The target is a bacterial DUF433 domain-containing protein.

Target sequence: MIDWSTCPAVERDPARVSGAWLFCGTRVPVAALFENLEDDASVHQFVEWFPGVTMEQARTVLEQSARSALAVA

Starting antibody Fv, with the heavy and light chains each numbered sequentially: VH: QVQLVQSGAEVKKPGASVKVSCKGSGYTFTRHWMHWVRQAPGQRLEWIGEIYPDDGYTRYNQKFKGRVTLTVDISASTAYMELSSLRSEDTAVYYCARFNVDEGAFDIWGQGTLVTVSS VL: DVVMTQSPLSLPVTPGEPASISCRSSQSLVPRWRNVRLNWYLQKPGQSPQLLIYGVSNRFSGVPDRFSGSGSGTDFTLKISRVEAEDVGVYYCMQMGPSALTFGQGTKVEIK

The predicted pose of the binder on its target:
């Protein structure tokens, strides 16, 4: 389980999108990035496609995920 | 004031290459995709490709496979489109256009550069 | 690639009358990401294209409210409620999906 609470690019609000982790300042769930990557979209296409998400935010989310994958489960 | 200013018209022979420049001003150049679009006489607009200046990521229309190269010079806030192995069908006005992520659209366009390919 | 087909290709109008331009896509433009990227541009004589409508129905800053966009799926429409002389030019729809970006053929609006 990724601890998104330590990720500076995302935020959570129980009143917004059922409390899902969102890219800061948007209503775009973090999960949407991964769903798009599974469908062969690039990170650049995702950011271009989802208004309000920045390349920096997307890179930070990917970096967080890579750190979690390297951790002992 | 945000603007995109392109280099002047070019006349080329078949088989040559052309490199069109597009200088952006009035905005943070590295924060916006730059797209290239062309319009042959009497024809529709045709997308060529895009570049993200911050890291040089490019994506191209497959129609131009192997003949187009998009680059940037960040220090000059300038994007370049190079098209090689020119054919008479490449005669067109070439536009650069800034992509605005908030609108998901091209909000600022360059003035266009006429490239004429004739023998 | 998604083919965009506009109708009509030529639209002579009387000033003060409404105008309507159709744009049809060869595939549905409703992506699983919930944002339809259908834009309208106007190219006035001798000028570069300029943005009119983005995201199907949103007017770009400074665009008069006589312009409106609508549609879904494969069918999209640009309407001008009361055409003015300054509205002449060629109107293009454009889709911006995950693959190549594609434009319609253009609709030339002119005063008759």
């Amino acid at each position: 389980m990724i601890d998104w609470s330590t990720c500076p690019a995302v935020e959570r609000d129980p009143a917004r999108v059922s409390g899902a982790w969102l890219f800061c300042g948007t209503r775009v769930p973090v999960a949407a990035l991964f769903e798009n990557l599974e469908d062969d979209a690039s990170v650049h296409q995702f950011v271009e496609w989802f208004p309000g998400v920045t390349m920096e935010q997307a890179r930070t989310v990917l970096e967080q995920s890579a750190r979690s994958a390297l951790a002992v489960a | 004031q945000v603007q995109l200013v392109q280099s002047g018209a070019e006349v080329k022979k078949p088989g040559a290459s052309v490199k069109v420049s597009c200088k952006g001003s009035g905005y943070t150049f590295t924060r916006h995709w730059m797209h290239w679009v062309r319009q042959a006489p009497g024809q529709r607009l045709e997308w060529i490709g895009e570049i993200y200046p911050d890291d040089g990521y490019t994506r191209y229309n497959q129609k131009f496979k192997g003949r187009v190269t998009l680059t940037v010079d960040i220090s000059a806030s300038t994007a370049y489109m190079e098209l090689s192995s020119l054919r008479s069908e490449d005669t067109a006005v070439y536009y650069c256009a800034r992509f605005n992520v908030d609108e998901g659209a091209f909000d600022i366009w360059g003035q266009g550069t006429l490239v004429t390919v004739s023998s | 690639d998604v083919v965009m087909t506009q109708s009509p290709l030529s639209l002579p109008v009387t000033p003060g009358e409404p105008a309507s331009i159709s744009c049809r896509s060869s595939q549905s433009l409703v992506p699983r990401w919930r944002n339809v990227r259908l834009n309208w541009y106007l190219q006035k004589p001798g000028q570069s294209p300029q943005l009119l409508i983005y995201g199907v129905s949103n007017r770009f800053s400074g665009v008069p409210d006589r312009f409106s966009g609508s549609g879904s799926g494969t069918d999209f429409t640009l309407k001008i409620s009361r055409v003015e002389a300054e509205d002449v030019g060629v109107y293009y729809c454009m889709q911006m999906g995950p693959s190549a970006l594609t434009f319609g053929q253009g609709t030339k609006v002119e005063i008759k």

Every structure and outcome here reflects a computational prediction of the interface, not a laboratory measurement.

Design 1 combines heavy Y57T, light R32Y and light W33Q. Versus the running best, here the starting antibody, it is predicted to be a far weaker binder. Originally, heavy Y57 in CDR-H2 hydrogen-bonds to target S42 and rests against S42 and H44. In CDR-L1, light R32 forms a salt bridge with target D39, and light W33 lies against target N36, W49 and F50. The variant cannot be placed reliably on the target, and no single substitution can take the blame.

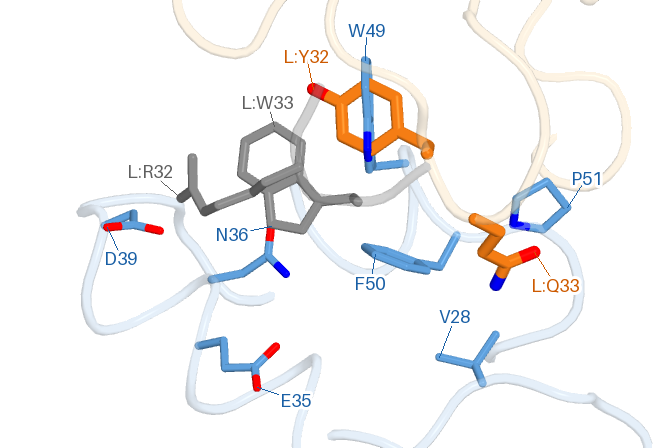
Light W33Q and R32Y are overlaid on the earlier pose near target N36, D39, W49 and F50, with old side chains gray, new ones orange and target residues blue. The close-ups each come from a single predicted structure, whose polar contacts are dashed; the description keeps to bonds found in a majority of the models.

Design 2 makes heavy Y57R alone. For this substitution, predicted binding is much lower. The tyrosine's contacts with target S42 and H44 give way to an uncertain binding arrangement. A flexible, charged arginine is presumably a poor replacement for a flat ring that both packs and positions a hydroxyl group.

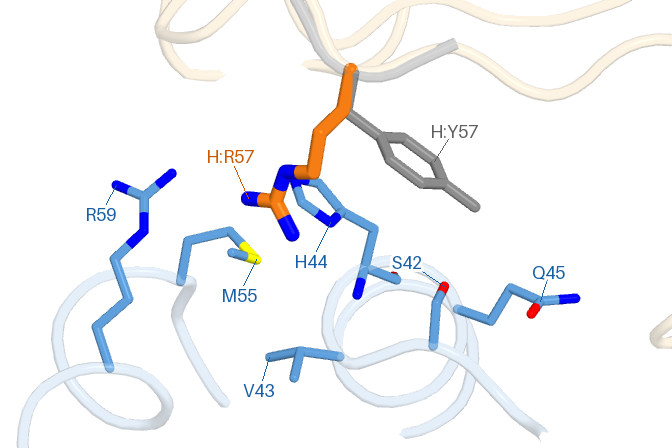
Heavy Y57R is overlaid on the earlier pose near target S42, H44 and Q45.

Design 3, the binder with heavy R59H, roughly matches the running best in predicted binding. The CDR-H2 arginine lies against target Q45, which the shorter histidine only grazes, while light P98 gains contact with target W49. Either the Q45 contact matters little or the changes offset each other. The substitution is not kept.

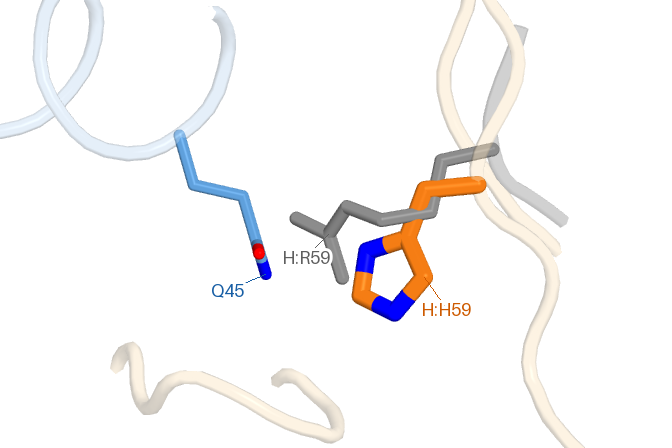
Heavy R59H is shown with target Q45.

Design 4 makes one change to the binder: heavy D102G. The expected outcome for binding is essentially no change. This CDR-H3 aspartate only brushes target P51 and G52, so there seems to be little to lose. Glycine still skims P51, and light P98 again picks up target W49. The starting antibody remains the running best.

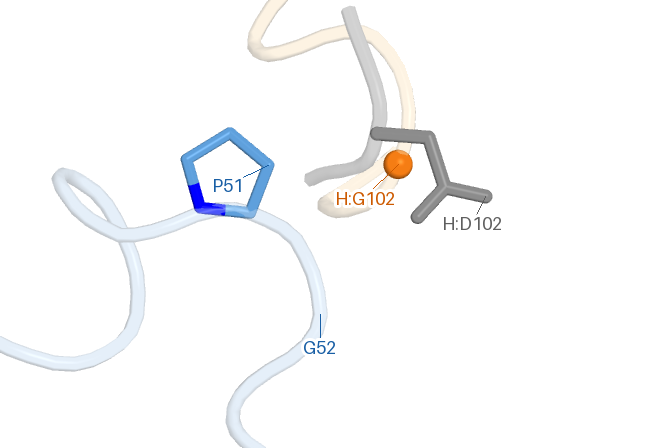
Heavy D102G is shown with target P51 and G52.

Design 5 carries heavy W33V, heavy Y57R and light R37S. Against the running best, it is modelled as much the weaker binder. Beforehand, heavy W33 in CDR-H1 covers target H44, V47 and E48, and light R37 in CDR-L1 hydrogen-bonds to the backbone of target E48 and W49. The new contacts are unresolved. Since heavy Y57R is very damaging alone, we learn little about its companions.

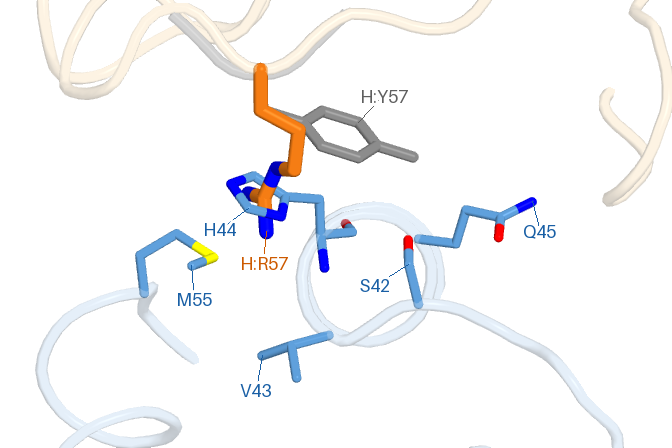
Heavy Y57R is overlaid on the earlier pose near target S42, H44 and M55.

Design 6 brings together heavy F99V, light R32E and light R37M. For this set, computed binding is about steady. In CDR-H3, valine hardly reaches target E48, where phenylalanine packed. Neither new light residue holds a lasting contact, so the salt bridge to target D39 and the arginine's hydrogen bonds to the target backbone disappear. Light W33 also leaves target N36.

Gains elsewhere may compensate. The backbone of heavy V101 hydrogen-bonds to that of target G52, and target W49 gains a hydrogen bond from the backbone of light M96 and packing from light P98. None of the substitutions is carried forward.

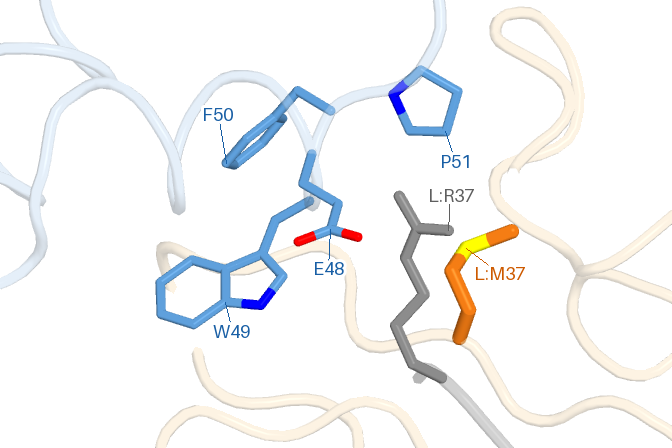
Light R37M is shown with target E48, W49, F50 and P51.

Design 7, with heavy H35T, heavy D102A and light P31L, is predicted to underperform the running best. Heavy H35 in CDR-H1 originally hydrogen-bonds to target E48, whereas heavy D102 is peripheral and light P31 has no stable contact. Losing the histidine's bond is a plausible cause, but that substitution is not isolated and the variant's placement is uncertain.

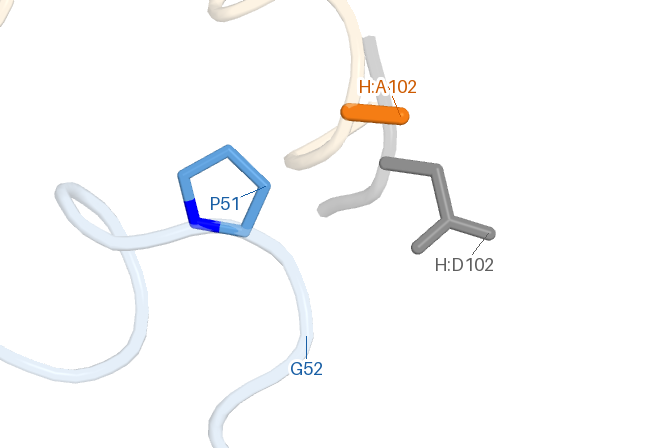
Heavy D102A is shown with target P51 and G52.

Design 8 changes the heavy chain by W33Q, H35K and Y57N. The predicted outcome for binding is a steep decline. It removes the rings that flank target H44, along with the histidine that bonds to target E48, and no dependable pose emerges. Flexible or small polar side chains probably cannot supply the same broad surface, though their separate effects are unknown.

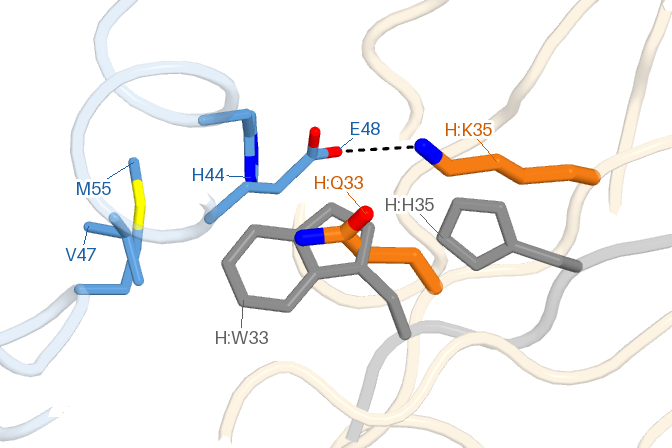
Heavy W33Q and H35K are shown with target H44, V47, E48 and M55.

Design 9 contains heavy E50T, heavy Y52R and light R37L. Versus the running best, it is expected to bind far more weakly. Heavy E50 in CDR-H2 sits near target E48, so removing its like charge might seem helpful. However, the design also replaces heavy Y52, which leans on target H44 and M55, and leucine cannot reproduce the hydrogen bonds of light R37. The new contacts cannot be read, and any benefit from charge relief is hidden.

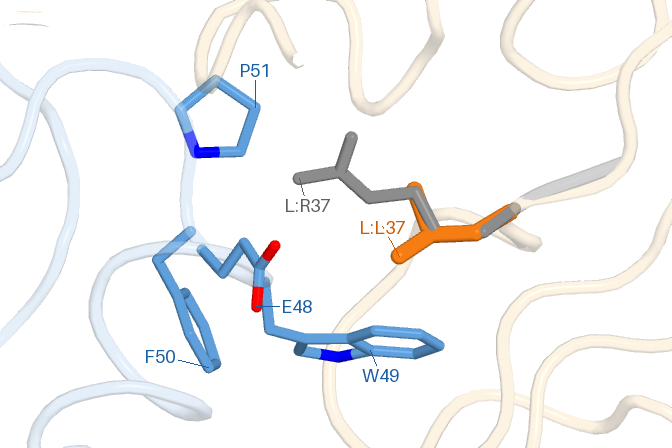
Light R37L is overlaid on the earlier pose near target E48, W49, F50 and P51.

Design 10 is heavy D55H. For this substitution, modelled binding is sharply lower. The CDR-H2 aspartate packs against target H44, hydrogen-bonds to it and forms a salt bridge with target R59. The histidine variant has no well-defined pose. Its extra bulk and missing negative charge likely suit this site poorly.

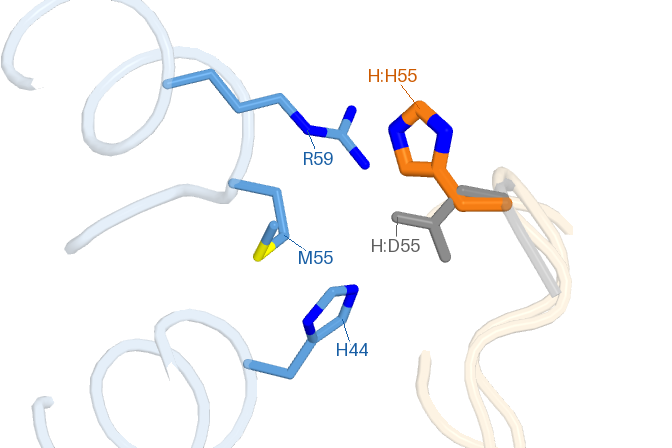
Heavy D55H is overlaid on the earlier pose near target H44, M55 and R59.

Design 11, the binder with heavy Y57L, falls far short of the running best in predicted binding. Leucine has neither a flat face for target H44 nor a hydroxyl for target S42, and its own contacts are uncertain. Together with the threonine, arginine and asparagine variants, this suggests that neither hydrophobicity nor polarity alone replaces tyrosine. The running best is still the starting antibody.

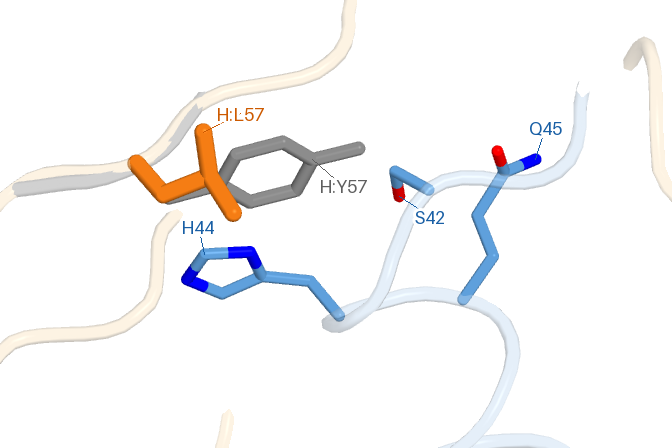
Heavy Y57L is overlaid on the earlier pose near target S42, H44 and Q45.

Design 12 makes one change: heavy W33F. The predicted outcome for binding is an improvement. Phenylalanine keeps the tryptophan's contacts with target H44 and E48 and trades target V47 for M55. Heavy V101 also gains its backbone bond to target G52, and light P98 meets target W49. A smaller ring may let the loops settle while preserving the aromatic face that valine and glutamine lack. This becomes the running best.

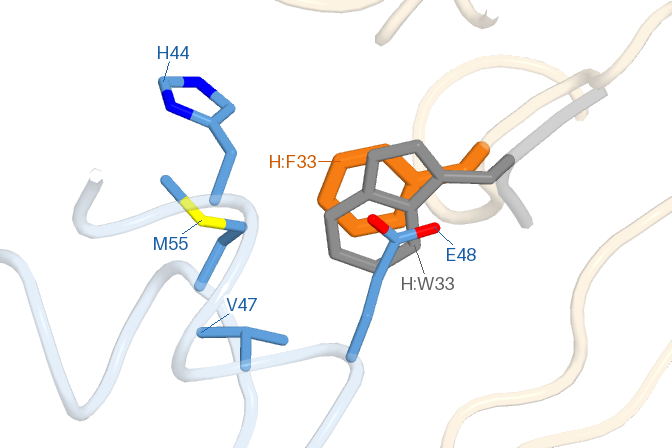
Heavy W33F is shown with target H44, V47, E48 and M55.

Design 13 adds light R34G. Versus the running best, it is predicted to be about an equally good binder. The CDR-L1 arginine rests on target F50 and glycine makes no lasting contact, so that packing appears dispensable. The arginine stays.

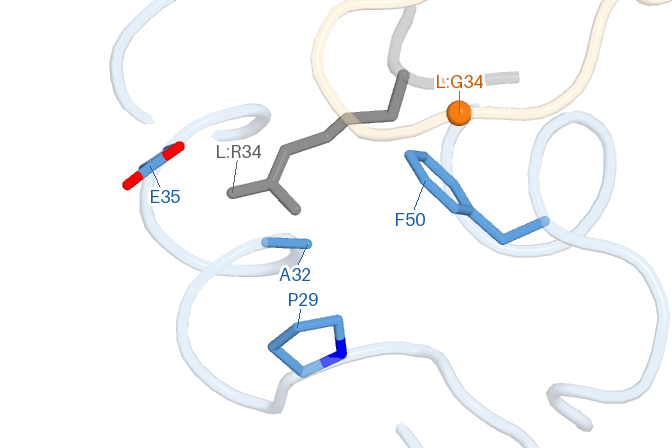
Light R34G is shown with target P29, A32, E35 and F50.

Design 14 combines heavy Y52F, heavy E103I and light W33G. For this set, computed binding is higher. Heavy F52 keeps the packing against target H44 and M55, suggesting that the hydroxyl is unnecessary. In CDR-H3, heavy I103 grazes target P51, where glutamate had no stable contact. Light W33 lies against target W49 in the running best, whereas glycine only brushes target F50. These contacts do not clearly explain the gain, and no substitution can be credited alone. All three enter the running best.

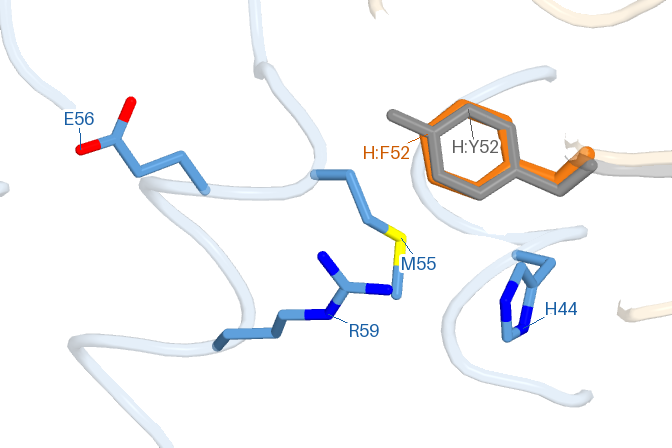
Heavy Y52F is shown with target H44, M55, E56 and R59.

Design 15, the binder with light R37Q, is predicted to outbind the running best. At this stage the arginine packs against target W49 and P51, without its original hydrogen bonds. Glutamine keeps only the P51 contact. A shorter, neutral side chain may suit this nonpolar patch, although the contacts alone do not account for the improvement. The substitution is kept.

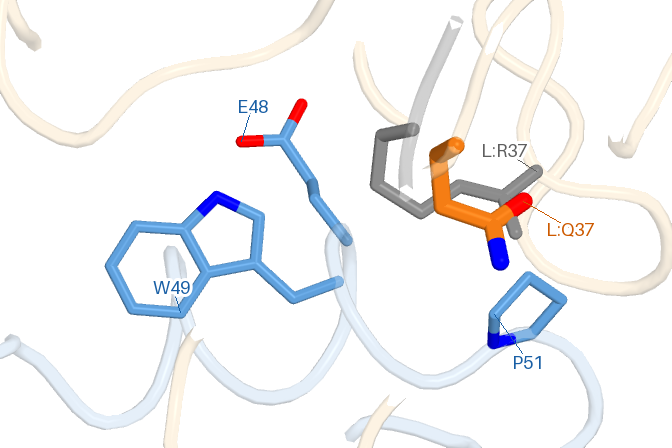
Light R37Q is shown with target E48, W49 and P51.

The best design overall carries heavy W33F, Y52F and E103I with light W33G and R37Q. It is predicted to bind far better than the start, with a confidently modelled interface.

Its sequence: VH: QVQLVQSGAEVKKPGASVKVSCKGSGYTFTRHFMHWVRQAPGQRLEWIGEIFPDDGYTRYNQKFKGRVTLTVDISASTAYMELSSLRSEDTAVYYCARFNVDIGAFDIWGQGTLVTVSS VL: DVVMTQSPLSLPVTPGEPASISCRSSQSLVPRGRNVQLNWYLQKPGQSPQLLIYGVSNRFSGVPDRFSGSGSGTDFTLKISRVEAEDVGVYYCMQMGPSALTFGQGTKVEIK

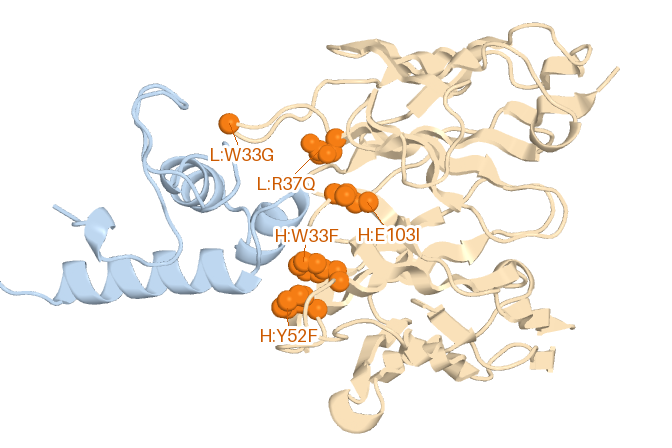
The whole final complex shows the target in pale blue and the binder in pale orange, with side chains that differ from the start as orange spheres.

The predictions favor a heavy chain built around target H44 and E48. Phenylalanines at heavy 33 and 52 provide aromatic packing, and heavy Y57 adds a ring with a hydrogen bond to target S42. Acidic heavy D54 and D55 pair with target R59, with D55 also bonding to target H44. Heavy H35 hydrogen-bonds to target E48, and the backbone of heavy V101 meets that of target G52.

The light chain appears more tolerant. Light R32 pairs with target E38 and D39, while light P31, R34 and P98 surround target W49. In this setting the predictions prefer glutamine to arginine at light 37 and need no bulky ring at light 33. They argue most clearly against replacing heavy Y57 or D55 and, from combined substitutions only, against losing heavy H35 or the rings at heavy 33 and 52.